# Side-chain swaps in a nanobody against a DUF4174 protein

The target was a DUF4174 domain-containing protein from Cytophagales.

Target sequence: MEIPAPPLLDQYQWKNRLLLLYAPDEEDESYRNQSRELQKQERGLQQRDLLTFHIFGDKIVLPDGKILGQTDARDLRQHYVIPPKETAILLIGKDGGEKLRSRDLLTTERLFQTIDAMPMRRQEMREQE

Starting nanobody, numbered sequentially along the chain: QVQLVESGGGLVQTGDSLRLSCAASGRPLSRYFVGWFRQAPGKERELVAAIGRSGEETYYADFAKGRFTISRDNAKNMLYLRMSSLKPEDTAVYYCAAAFLYLRIRRAENYSYWGQGTQVTVSS

Here is the predicted structure of the unmutated complex.
Amino acid sequence: MEIPAPPLLDQYQWKNRLLLLYAPDEEDESYRNQSRELQKQERGLQQRDLLTFHIFGDKIVLPDGKILGQTDARDLRQHYVIPPKETAILLIGKDGGEKLRSRDLLTTERLFQTIDAMPMRRQEMREQE
Amino acid sequence: QVQLVESGGGLVQTGDSLRLSCAASGRPLSRYFVGWFRQAPGKERELVAAIGRSGEETYYADFAKGRFTISRDNAKNMLYLRMSSLKPEDTAVYYCAAAFLYLRIRRAENYSYWGQGTQVTVSS
Repeated sequence: MEIPAPPLLDQYQWKNRLLLLYAPDEEDESYRNQSRELQKQERGLQQRDLLTFHIFGDKIVLPDGKILGQTDARDLRQHYVIPPKETAILLIGKDGGEKLRSRDLLTTERLFQTIDAMPMRRQEMREQE
Repeated sequence: QVQLVESGGGLVQTGDSLRLSCAASGRPLSRYFVGWFRQAPGKERELVAAIGRSGEETYYADFAKGRFTISRDNAKNMLYLRMSSLKPEDTAVYYCAAAFLYLRIRRAENYSYWGQGTQVTVSS
């Protein structure tokens, strides 16, 4: 039985891939390192329709910079079963399904290779000719 | 790659007002979190103010609160800093900066794109 995407993420289904960056707070070293790596890859993220969410204990920062409060952050963490103090990285496909989960730094090379191996991504690349 | 060009700096007297502008080109400014930084001689670059992609979230350094206003006009690809009640300690080179992803927007290391700066000098 398929678990539906949380309502917060419904608007992105079939439009974007989502990268969910979980951390206890903005000062977490692993989170900061991951964010700095991604910051260098603007074109690669855009080519793959990849949007980034930042989920902390007390808030969510949406891809457009809007901030949602503690209730939304807790609900999203509970949906994906992420302990409150854990740093984690989740990749959600355009179909709304979880494709990758990591507690360790995920290189942009591995992230892009994972996305580029997906059937929908392969079709997109063929159509961009 | 977005290019940023500041303008509006100059020599003014204590108490004056000044508006800095930052023109973006190459990419829509709406893709970026943006901010103003300043650097006085012999000091490290410090945040003045920052603003979110849609303009809803703003942050001001303590020294800027009540005196400076950051704003953006995404349709015109412009970022602004209105500075009032200027003091000699506001003398610095002011920089426009942009970041593609949300990070701690108060830290200069998190901004990937920078202008060349515009000098503001406030005389006694």

All structures and binding effects described here were computed rather than measured.

## Y to V at position 102

Swapped into the starting nanobody, the first template, Y to V at position 102 impaired predicted binding. This CDR3 tyrosine had hydrogen-bonded to target E26 and rested against H54, F56 and V61. The design could not be placed reliably, but valine was probably too short to span that patch.

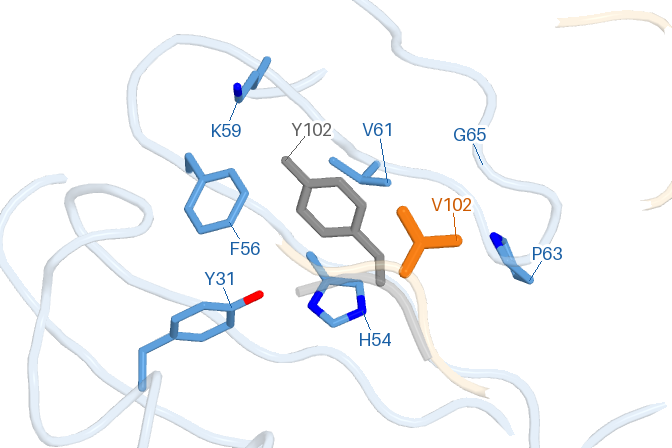
Y to V at position 102 near target H54, F56 and V61, with the old side chain gray, the new orange and target residues blue. Throughout, dashed lines are the polar contacts of just the one model drawn; a bond that most other predictions lack is treated as absent in the text.

## R to M at position 53 and A to T at position 99

With R to M at position 53 and A to T at position 99, predicted recognition was poorer than the template's. Binder R53, in CDR2, had donated a hydrogen bond to the target P63 backbone, which methionine's side chain cannot do. Binder A99 had only grazed target Q39. No dependable complex emerged, and neither swap could be blamed alone.

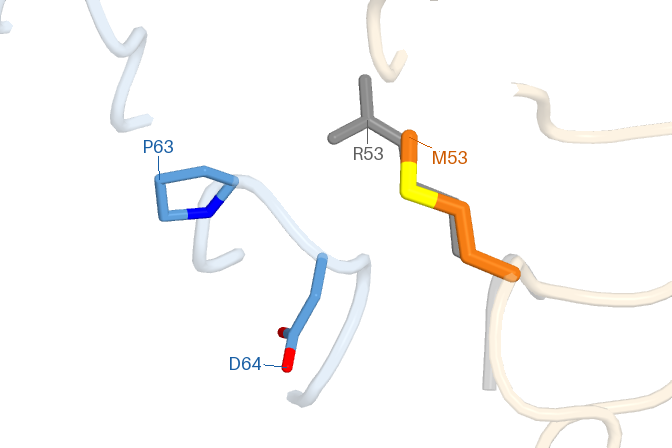
R to M at position 53 beside target P63 and D64.

## Y to M at position 32 and Y to F at position 102

The design combining Y to M at position 32 and Y to F at position 102 was predicted to perform worse than the template. The lost hydroxyls had been suited to hydrogen bonding with target E42 and E26, respectively. Either loss may have mattered, although the new binding geometry remained uncertain.

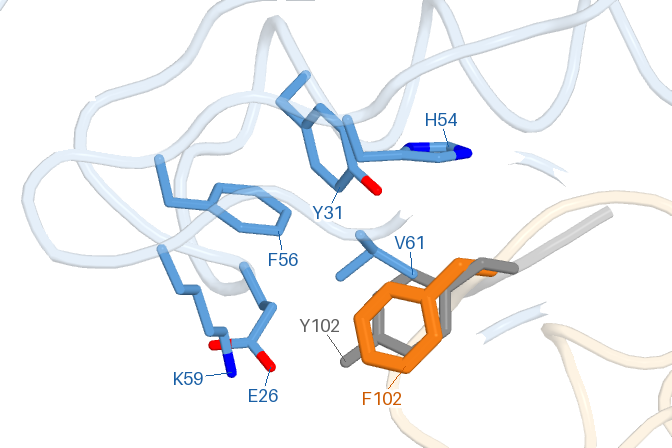
Y to F at position 102 near target E26, H54, F56 and V61.

## R to G at position 104

Predicted affinity after R to G at position 104 stood above the template's. The arginine had formed a salt bridge with target E27, whereas glycine merely brushed E26. Elsewhere, binder F33 reached target D64, binder L101 met target T52, and binder E109 paired with target R32. Glycine may have let CDR3 settle more closely. This design became the template.

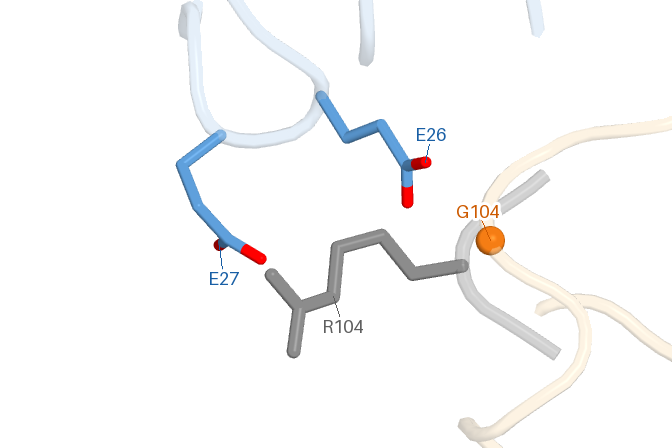
R to G at position 104 beside target E26 and E27.

## R to K at position 53

Introduced into this template, R to K at position 53 boosted predicted binding. Lysine stayed against target D64, and a hydrogen bond between their backbones replaced the bond to target P63. Binder E56 gained a salt bridge with target K66, while binder Y102 lost a backbone bond to target H54. A slimmer cation perhaps suited this acidic loop better. The swap was kept.

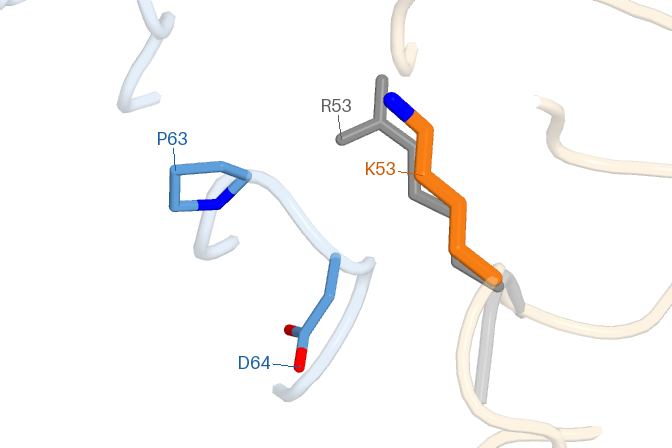
R to K at position 53 beside target P63 and D64.

## Y to W at position 32 and L to Y at position 103

With Y to W at position 32 and L to Y at position 103, modelled recognition was far poorer than the template's. Tryptophan still lay against target E42 but lost the hydrogen bond. The leucine had contacted target S35 and Q39; tyrosine left Q39, spread over Y31, R32 and S35, and bonded to R36. Broader contact did not rescue the pair, whose separate effects remained unknown.

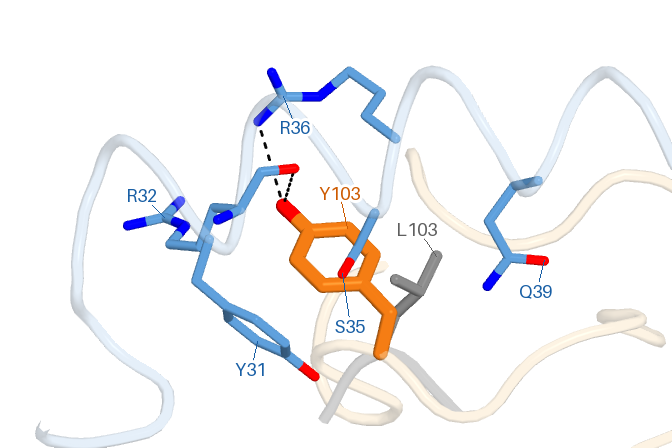
L to Y at position 103 near target Y31, R32, S35, R36 and Q39.

## R to K at position 27 and L to P at position 101

The design carrying R to K at position 27 and L to P at position 101 was predicted to perform far worse than the template. Binder R27 had lain near the similarly charged target R43. Binder L101 had nestled among target L38, Q39, L45 and T52, its backbone bonding to Q39. Proline, rigid and lacking an amide hydrogen, plausibly disrupted this fit, but it was not tested alone and no reliable structure resulted.

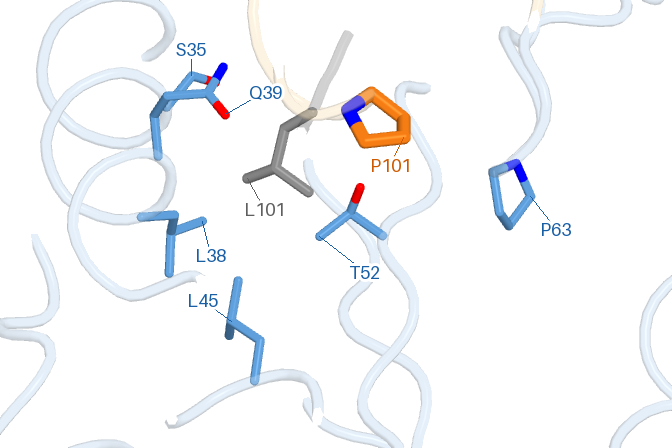
L to P at position 101, overlaid on the template's pose, near target L38, Q39, L45 and T52.

## G to Q at position 52 and Y to N at position 102

Computed affinity after G to Q at position 52 and Y to N at position 102 stood far below the template's. Glutamine, like glycine, only skimmed the target. Asparagine retained just target V61 from the tyrosine's patch, and CDR2 lost its bonds to target D64 and K66. Losing the ring was a likely cause, though glutamine may have contributed.

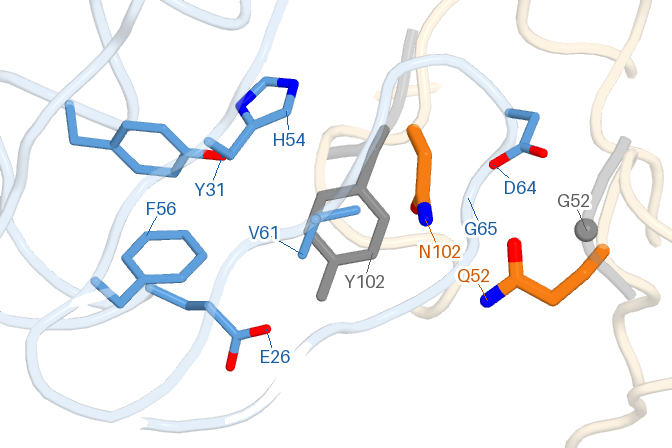
Y to N at position 102 and G to Q at position 52 near target E26, V61, D64 and G65.

## L to R at position 103

Placed in the template, L to R at position 103 severely impaired predicted binding. Leucine had leaned on target S35 and Q39, in a helix also bearing R32 and R36. Repulsion from those arginines was a reasonable inference, though no trustworthy complex was available to support it.

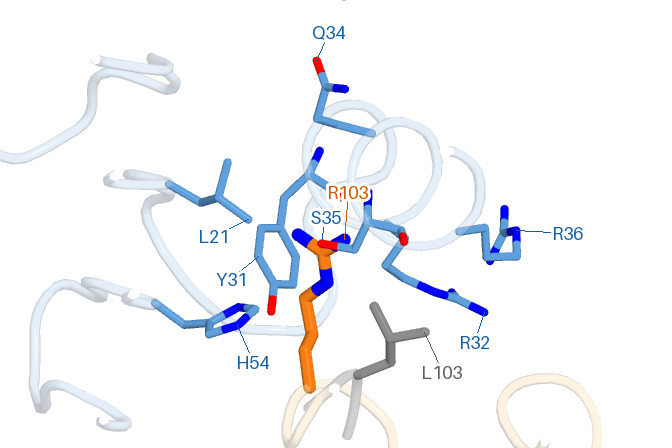
L to R at position 103, overlaid on the template's pose, near target R32, S35 and R36.

## E to S at position 56 and R to K at position 107

With E to S at position 56 and R to K at position 107, predicted recognition roughly equalled the template's. Serine gave up the salt bridge to target K66, and lysine lost the one to target E27 while staying near the positive R32. These bridges appeared dispensable, but neither swap was retained.

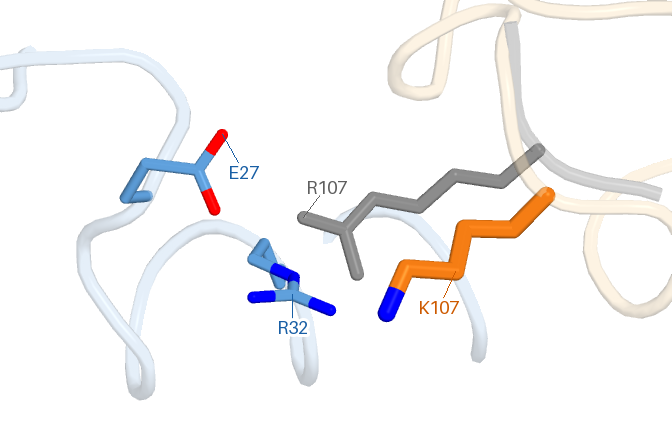
R to K at position 107 near target E27 and R32.

## Y to K at position 102

The design with Y to K at position 102 was predicted to perform far worse than the template, and its placement was unresolved. Lysine could in principle pair with target E26, but it probably could not replace a flat ring against target H54, F56 and V61.

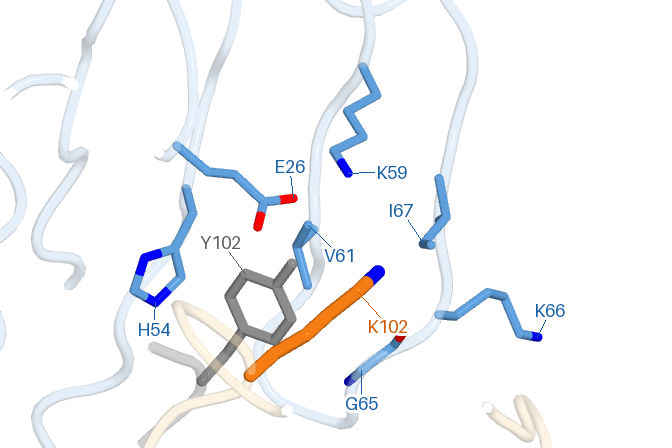
Y to K at position 102, overlaid on the template's pose, near target E26, H54 and V61.

## R to Q at position 31

Expected affinity after R to Q at position 31 stood about level with the template's. The CDR1 arginine had scarcely reached target Q46, whereas glutamine hydrogen-bonded to it, as did binder R27. Such bonds may only have repaid the cost of displacing water. The template was unchanged.

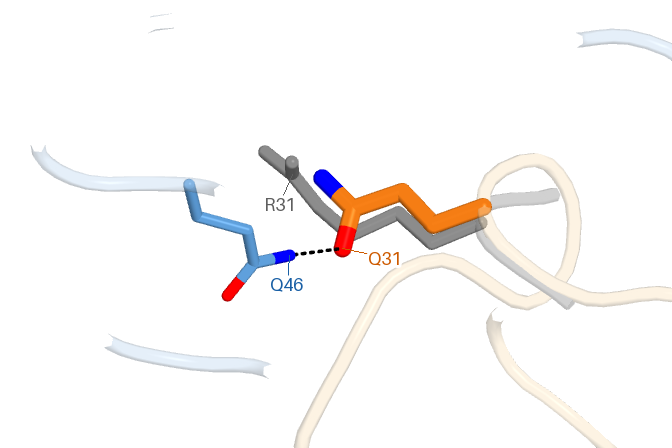
R to Q at position 31 beside target Q46.

## N to S at position 110

Swapped into the template, N to S at position 110 left predicted binding essentially unaltered. Asparagine had lightly touched target R36 and Q39. Serine made a backbone hydrogen bond to Q39, apparently of little net value, and was not carried forward.

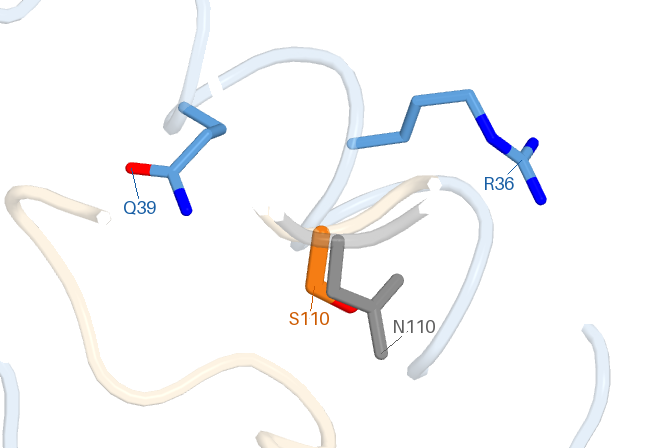
N to S at position 110 near target R36 and Q39.

## Y to R at position 32

With Y to R at position 32, predicted recognition was far poorer than the template's. Tyrosine had both pressed against target E42 and hydrogen-bonded to it. Arginine offered a salt bridge instead, and binder E56 parted from target K66. Complementary charge seemed a poor substitute for the ring's fit.

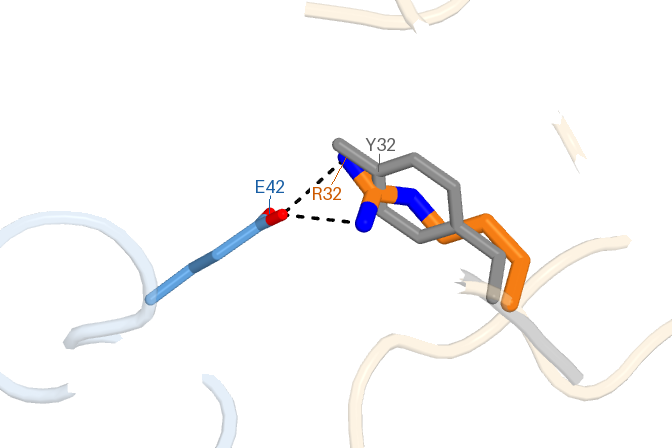
Y to R at position 32 beside target E42.

## A to V at position 99 and N to D at position 110

The design with A to V at position 99 and N to D at position 110 was predicted to outperform the template. Valine, like alanine, only grazed target Q39. Aspartate exchanged asparagine's faint contacts for a salt bridge with target R32, against which binder L103 and R107 now also rested. An acid plausibly suited this basic helix, but neither swap was isolated. Both were kept.

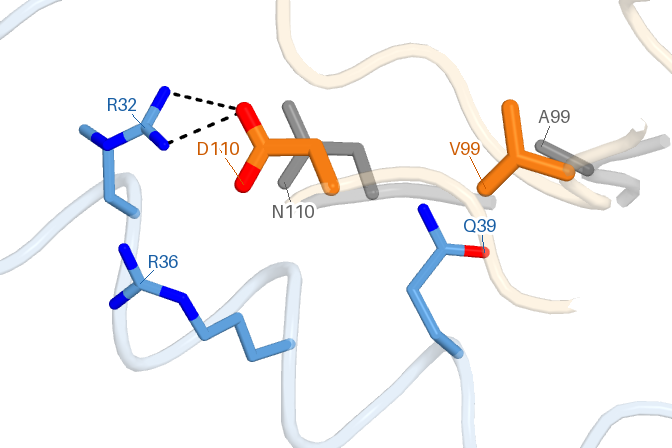
N to D at position 110 and A to V at position 99 near target R32, R36 and Q39.

## What the target wants from a binder

The best design carried K53, V99, G104 and D110. It was predicted to bind far better than the starting nanobody, with moderate confidence in its interface.

Final sequence: QVQLVESGGGLVQTGDSLRLSCAASGRPLSRYFVGWFRQAPGKERELVAAIGKSGEETYYADFAKGRFTISRDNAKNMLYLRMSSLKPEDTAVYYCAAVFLYLGIRRAEDYSYWGQGTQVTVSS

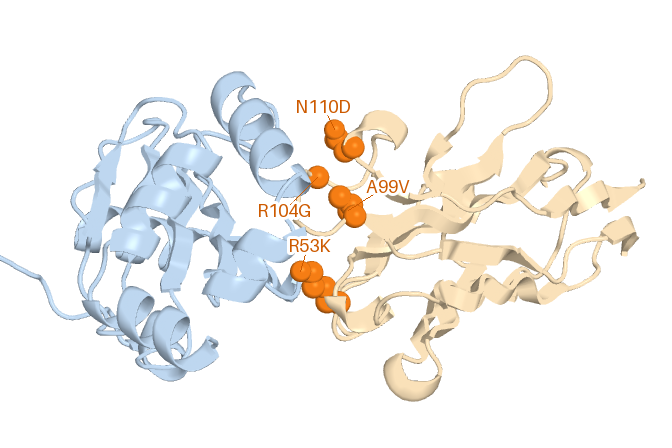
The final complex, with the target pale blue, the binder pale orange and the side chains changed from the start as orange spheres.

The predictions favored a hydrophobic CDR3 core: binder F100 and L101 against the target surface around L45, binder L103 beside target S35, and binder Y102 spanning target E26, H54, F56 and V61. They also favored tyrosine at binder position 32 against target E42. Around this core, they preferred lysine at 53, glycine at 104 and, together with valine at 99, aspartate at 110 facing target R32.

They argued against small or positive residues at binder position 102 and arginine at 32 or 103. Proline at 101 and tyrosine at 103 were also suspect, though seen only in paired swaps. A new hydrogen bond or salt bridge did not by itself ensure better predicted binding.